# Fitting a minibinder to a crab glutathione transferase

How do you grip a surface that is oily in some places and charged in others? This site on a glutathione transferase from crabs (Eubrachyura) sets helical leucines, valines and aromatic rings beside arginine and acidic residues. Burying hydrocarbon is generally favorable, while stripping water from a charge has a cost.

The target sequence: MPEYKLTYFNGRGMGELIRWIFLYGKIPFTQERVELSEWPERKKATLGGKLPTLEVDGELLLQSSAIGRYLATKAGLVPQCSWRAAQCDALVDTFKDVLFALFDIV

The starting binder, 88 residues long: SSKKLKEKVKELEKKIDENDEFLDEFQKDLLKDLAKAISDSNASDESKEKVIDLLIKFVEKVKNPSIDYLFFFLFSEPFSFFIDLLSN

Predicted starting complex, target first:
């Protein structure tokens, strides 16, 4: 089983969805939580200049949607049928829209 | 605008209740509690309406018979988290 390390901001956003996929699938991982005060400096050393990032045996995967889809596949959450998988992606994207809109009103 | 928001919340509640095949009673109650917390929050009516519209779209997509991705919604803890934030 690959070694997974998730890096994300402390306590917010799409990192929480990814964390829940790990927990649901009972997939062991380590995490590094980046404080908002650390981000300006840490961003300079972060490939792609954004969080989250996922290390898979030391190799980086970027973009929260791609990370989520990869882990969801590992957790058995994504059907093998491409049409049903596309419907799953659409639902996840809609969920992301809801989360961002909720962040705007808190 | 306040009348429009109330109409949208009622529409959302109807969509939630119609989803007997894919939402259990806990998930339905959670979504309704979230809608109430949004409605009661200090945000503008425009911002509240945007979130309610997105929730309607979300619930409509959960009616899709492609059931495997419903496991993503075992992560309803984000909604509980936001209910707590909006209520404080």
């Amino acid at each position: 089983m690959p070694e997974y390390k998730l890096t994300y901001f402390n306590g917010r956003g799409m990192g929480e969805l990814i964390r829940w996929i790990f927990l649901y699938g009972k997939i062991p991982f380590t995490q590094e939580r980046v404080e908002l005060s650390e981000w300006p400096e840490r961003k300079k050393a972060t490939l792609g200049g954004k969080l989250p990032t996922l290390e898979v045996d030391g190799e980086l995967l970027l973009q929260s949607s791609a990370i989520g889809r990869y882990l969801a596949t590992k957790a058995g959450l994504v059907p093998q049928c491409s049409w049903r998988a596309a419907q799953c992606d659409a639902l996840v994207d809609t969920f992301k829209d809801v989360l961002f809109a909720l962040f705007d009103i808190v | 605008s306040s009348k429009k928001l109330k109409e949208k919340v009622k529409e959302l509640e109807k969509k939630i209740d119609e989803n007997d095949e894919f939402l259990d009673e806990f998930q339905k109650d959670l979504l309704k509690d979230l809608a109430k917390a949004i409605s009661d929050s200090n945000a503008s009516d425009e911002s509240k309406e945007k979130v309610i519209d997105l929730l309607i779209k979300f619930v409509e997509k959960v009616k899709n018979p492609s059931i495997d991705y419903l496991f993503f919604f075992l992560f309803s803890e984000p909604f509980s988290f936001f209910i707590d934030l909006l209520s404080n």

A script chooses the edits, applying them each time to the running best. Structures and outcomes alike are computed rather than measured, and each effect comes from comparing predicted interfaces.

## The target's central helix

What do I38Y and F71M do to the starting design? They are predicted to weaken binding greatly. Binder Ile38 originally touches target Leu102 and Ile105, and binder Phe71 meets target Leu77. The variant cannot be placed reliably, so its contacts offer no explanation.

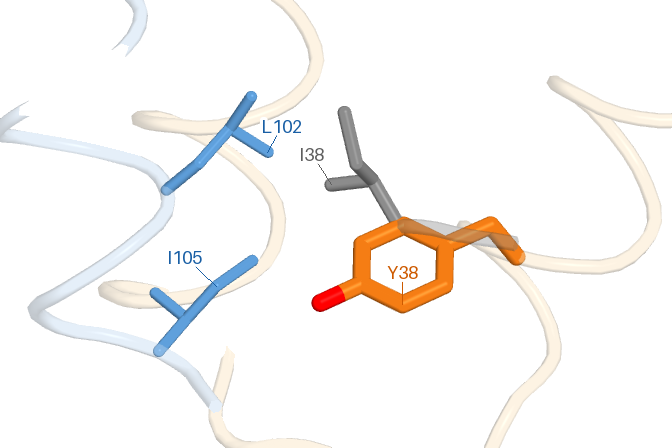
I38Y overlaid on the earlier pose, with the old side chain gray, the new one orange, and target Leu102 and Ile105 blue. Each close-up shows one of several predicted models, with close polar atoms joined by dashes; the description keeps to bonds found in a majority of the models.

How about K61Q with L70F? This variant outperforms the start in silico and becomes the running best. Binder Gln61 keeps lysine's contact with target Leu91 and adds a hydrogen bond to Thr94. Binder Phe70 reaches target Tyr24, whereas leucine had no consistent partner. Either the amide or the ring could be responsible.

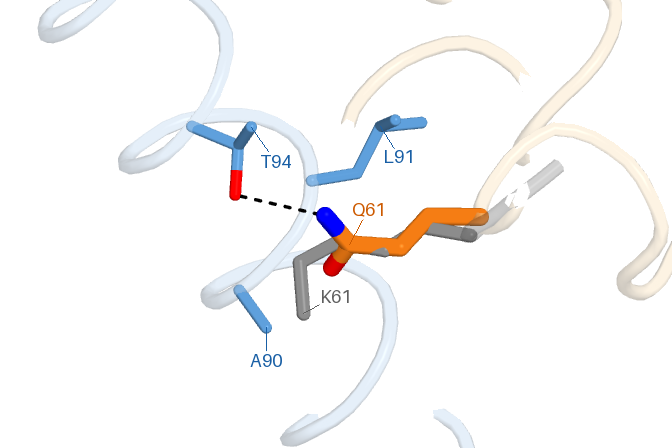
K61Q beside target Ala90, Leu91 and Thr94.

Do F58I and E77R change anything? Predicted binding stays about level, and neither is kept. Binder Ile58 retains the ring's contacts with target Leu91 and Phe95, adding Thr94 and Val98. Binder Arg77 gives up glutamate's salt bridge to target Arg12 and only grazes Trp20. Gains and losses may cancel.

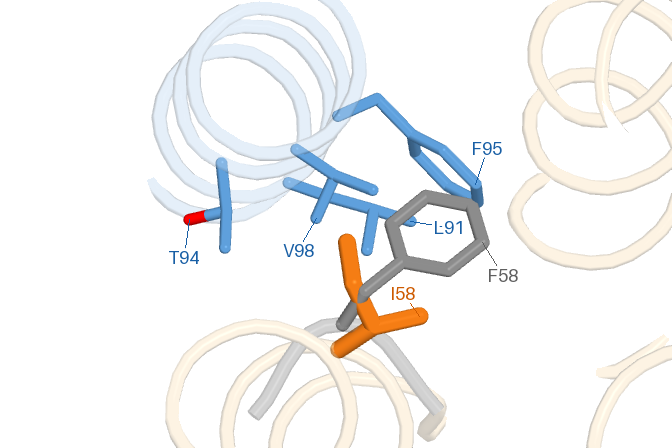
F58I with target Leu91, Thr94, Phe95 and Val98.

What happens with V51L and F58V? The pair underperforms badly in silico, leaving no trustworthy pose. In the running best, binder Val51 rests against target Ala101, Leu102 and Ile105, and binder Phe58 against target Leu91 and Phe95. Leucine may fit awkwardly, or valine may be too short to replace the ring.

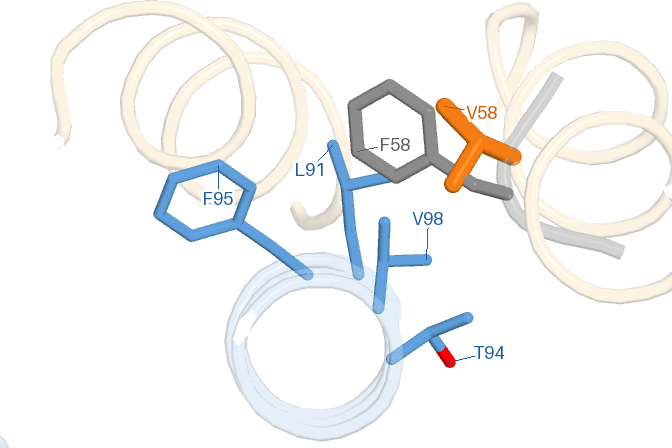
F58V overlaid on the earlier pose, near target Leu91, Thr94, Phe95 and Val98.

And L54W with F81M? These edits are predicted to weaken binding sharply, again without a reliable placement. Binder Leu54 lies against target Asp97 and Val98, and binder Phe81 against target Arg12. Tryptophan might crowd the helix, though that is conjecture.

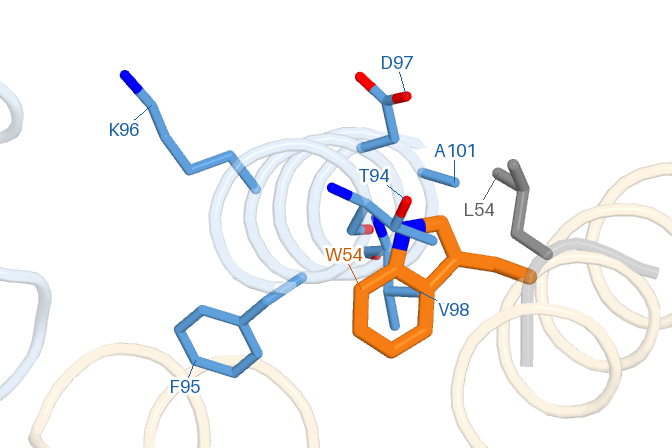
L54W overlaid on the earlier pose, near target Thr94, Asp97, Val98 and Ala101.

## The binder's loop and fourth helix

Where do L74P and F81D lead? The variant outperforms the running best by a wide margin in silico, and both edits carry forward. Binder Asp81 forms a salt bridge with target Arg12, which phenylalanine merely touched. Binder Pro74 keeps leucine's contact with target Trp20 but drops Leu17.

Elsewhere, binder Tyr69 gains target Ile21 and Ala72, binder Asp68 gains target Cys88, and binder Glu77 loses its salt bridge. Charge pairing and a loop stiffened by proline are both plausible contributors.

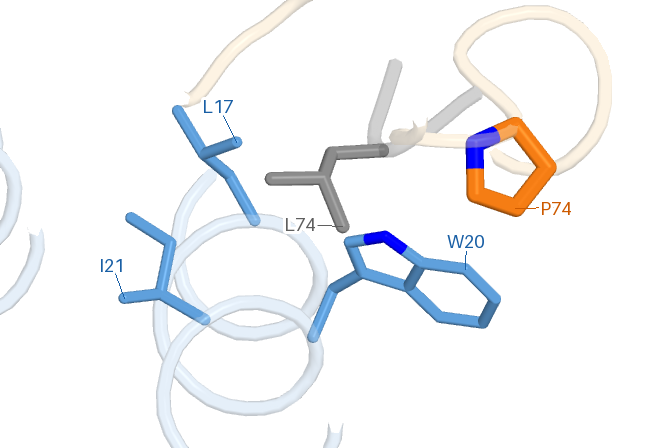
L74P with target Leu17, Trp20 and Ile21.

What does P78V do alone? It is predicted to strengthen binding and joins the running best. Proline touched only target Phe95, while valine also reaches Arg12, Gly13, Glu16 and Leu99. Its branched side chain probably fills the space between them more completely.

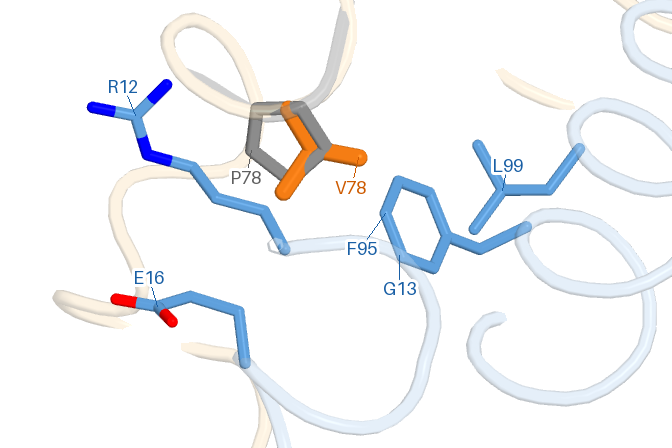
P78V with target Arg12, Gly13, Glu16, Phe95 and Leu99.

How do Y69K and L85F fare? They underperform severely in silico. Binder Tyr69 nestles among target residues including Ile21, Leu77 and Val92, hydrogen bonding to Asp89 and, backbone to backbone, to Leu77. Lysine holds no lasting contact. Since binder position 85 touches target Val106 either way, losing tyrosine seems the likelier cause.

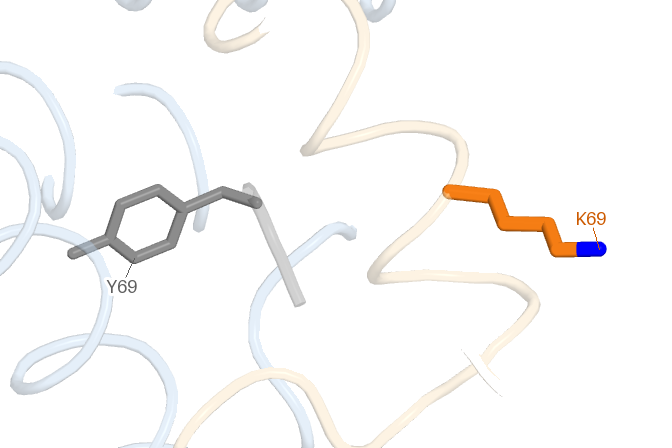
Y69K, with the old binder overlaid on the new pose.

What follows from D68L and L86Y? Together they are predicted to weaken binding. Binder Tyr86 keeps leucine's contacts with target Ile105 and Val106 and adds a hydrogen bond to Leu102's backbone. Binder Leu68, however, loses aspartate's contacts with target Pro79 and Cys88. Losses here and elsewhere may outweigh the new bond.

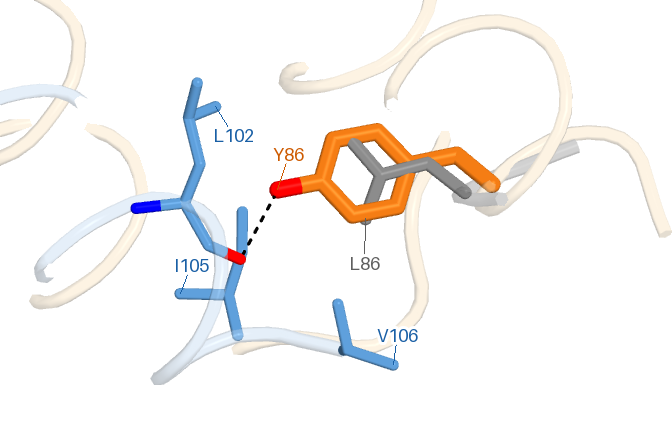
L86Y beside target Leu102, Ile105 and Val106.

Does exchanging rings through Y69W and F82Y matter? In silico it is roughly a tie, so the running best stands. Binder Trp69 lacks tyrosine's hydrogen bonds but touches target Leu17, Trp20, Leu77 and Val92, suggesting that another large ring can serve. Binder Tyr82 preserves phenylalanine's contacts.

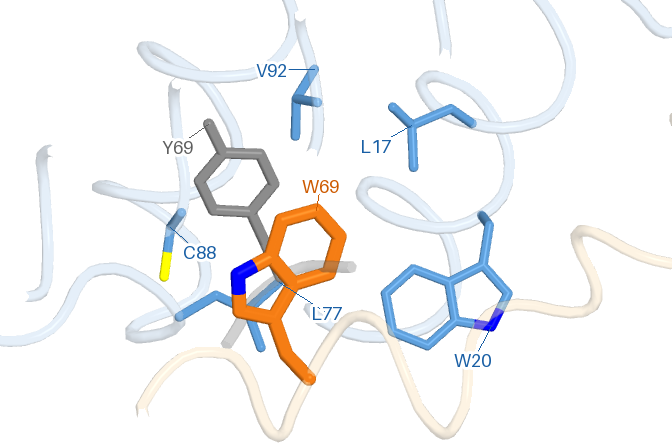
Y69W near target Leu17, Trp20, Leu77 and Val92, with the old binder overlaid on the new pose.

## The polar contacts

What comes of Q61I and D81N? They are predicted to weaken binding substantially. Binder Ile61 still touches target Leu91 and Thr94, but cannot make glutamine's hydrogen bonds to them. Binder Asn81 stays beside target Arg12 without the charge for a salt bridge. Either loss could matter.

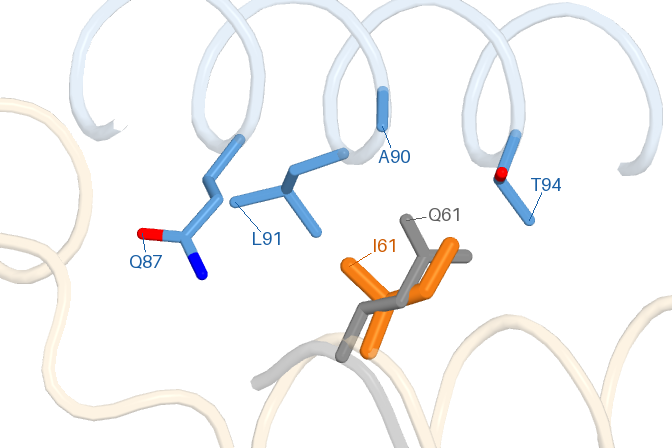
Q61I with target Gln87, Ala90, Leu91 and Thr94.

How about E77D with L86I? Predicted binding is essentially unchanged, and neither is retained. Binder Glu77 again forms a salt bridge with target Arg12 in the running best, but sits near the negative Glu16. Aspartate sheds both attraction and repulsion, perhaps an even trade. Binder Ile86 keeps target Ile105 and loses Val106.

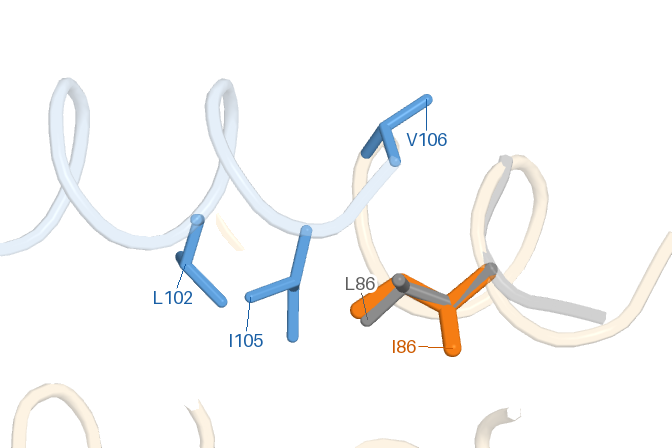
L86I beside target Leu102, Ile105 and Val106.

## Around target Phe95 and Leu102

What is the effect of F70L and V78G? The variant underperforms heavily in silico. Binder Phe70 by now lies against target Leu17, Leu91, Val92 and Phe95, and leucine sustains none of this. Binder Gly78 only brushes part of the surface valine covered. Both edits probably leave hydrophobic space unfilled.

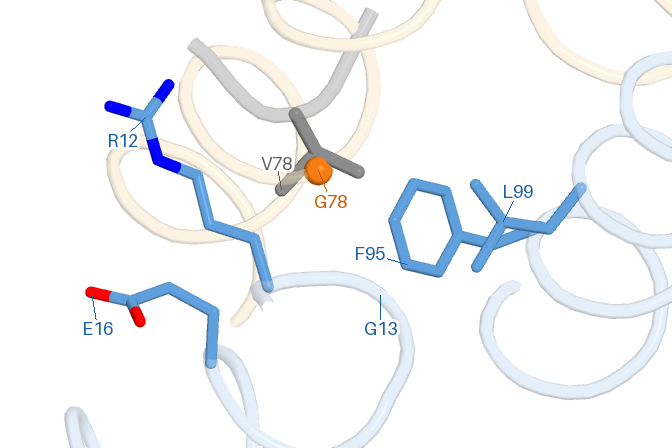
V78G with target Arg12, Gly13, Glu16, Phe95 and Leu99.

Do V51I and F71Y shift the balance? They perform about like the running best in silico and are set aside. Binder Ile51 meets the same target residues as valine. Binder Phe71 only skims target Trp20 and Tyr24, so tyrosine's lack of a stable contact presumably costs little.

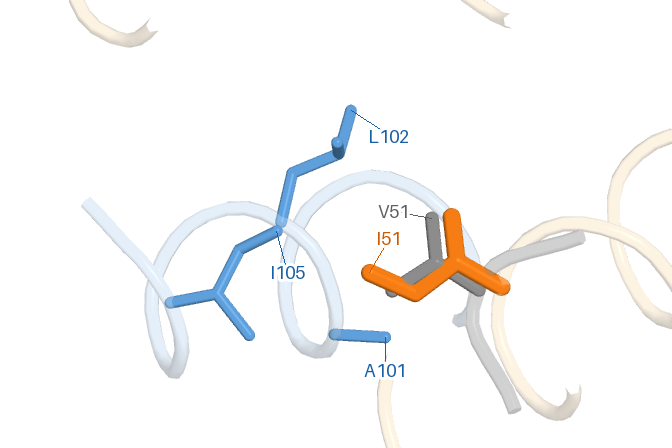
V51I beside target Ala101, Leu102 and Ile105.

And F79T by itself? This edit is predicted to weaken binding greatly. Binder Phe79 spans target Phe95, Val98, Leu99 and Leu102, a greasy patch that small, polar threonine apparently cannot cover. Binder Gln61 also loses its hold on target Leu91, suggesting that the disturbance spreads.

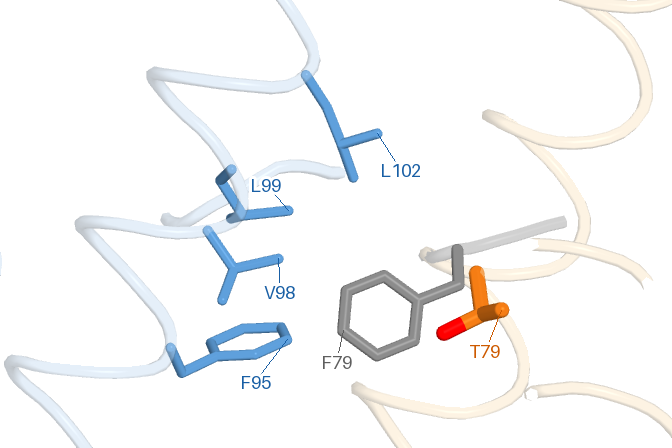
F79T with target Phe95, Val98, Leu99 and Leu102.

How does F73I combine with D81E? The pair underperforms in silico. Binder Ile73 keeps target Phe95 but trades the ring's contacts with Glu16, Leu17 and Trp20 for Leu91 and Val92. Binder Glu81 touches target Arg12 without aspartate's salt bridge, so length may matter alongside charge.

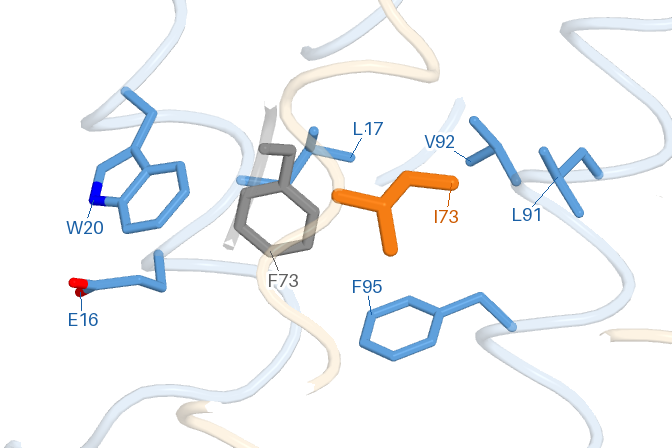
F73I with target Glu16, Leu17, Trp20, Leu91, Val92 and Phe95.

What about V78A and F82K? They are predicted to weaken binding by a large margin. Of valine's partners, binder Ala78 retains only target Phe95. Binder Phe82 covers target Leu99, Leu102, Phe103 and Val106, whereas lysine reaches just Leu102. Reduced hydrophobic burial at either position could explain this.

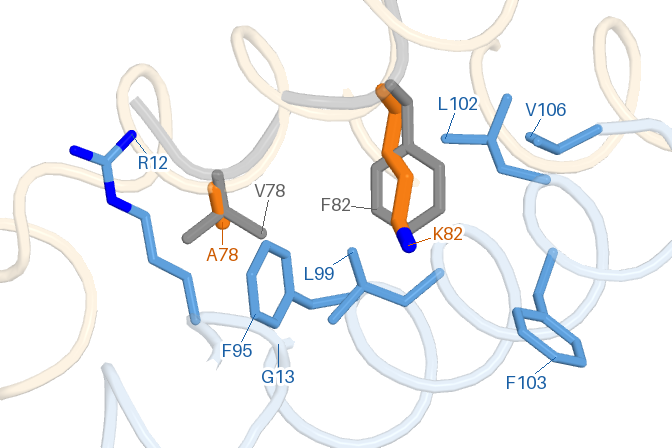
V78A and F82K with target Phe95, Leu99, Leu102, Phe103 and Val106.

## The whole interface

The overall best design carries K61Q, L70F, L74P, P78V and F81D. It far outperforms the start in silico, and its interface is predicted with confidence.

Its sequence: SSKKLKEKVKELEKKIDENDEFLDEFQKDLLKDLAKAISDSNASDESKEKVIDLLIKFVEQVKNPSIDYFFFFPFSEVFSDFIDLLSN

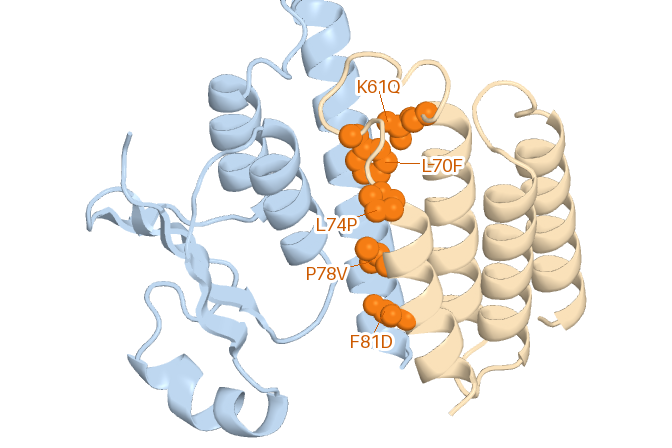
The final complex, with the target pale blue, the binder pale orange, and side chains that differ from the start as orange spheres.

The predictions favor broad hydrophobic coverage of the target from Leu91 to Val106. Single edits give the clearest evidence, supporting valine over proline at binder position 78 and phenylalanine over threonine at 79. Paired edits suggest aromatic rings at binder positions 69, 70, 73 and 82, a beta-branched residue at 51, and a sizable hydrophobe at 58. Proline at 74 suits the binder's loop, though its own contribution is untested.

Around that core, the predictions favor specific polar partners: binder Gln61 hydrogen bonding to target Thr94 and the Leu91 backbone, and binder Asp81 pairing with target Arg12. On the binder, they argue against shrinking 78 or 79, putting lysine at 69 or 82, removing those polar bonds and, more tentatively, introducing bulky rings at 38 or 54.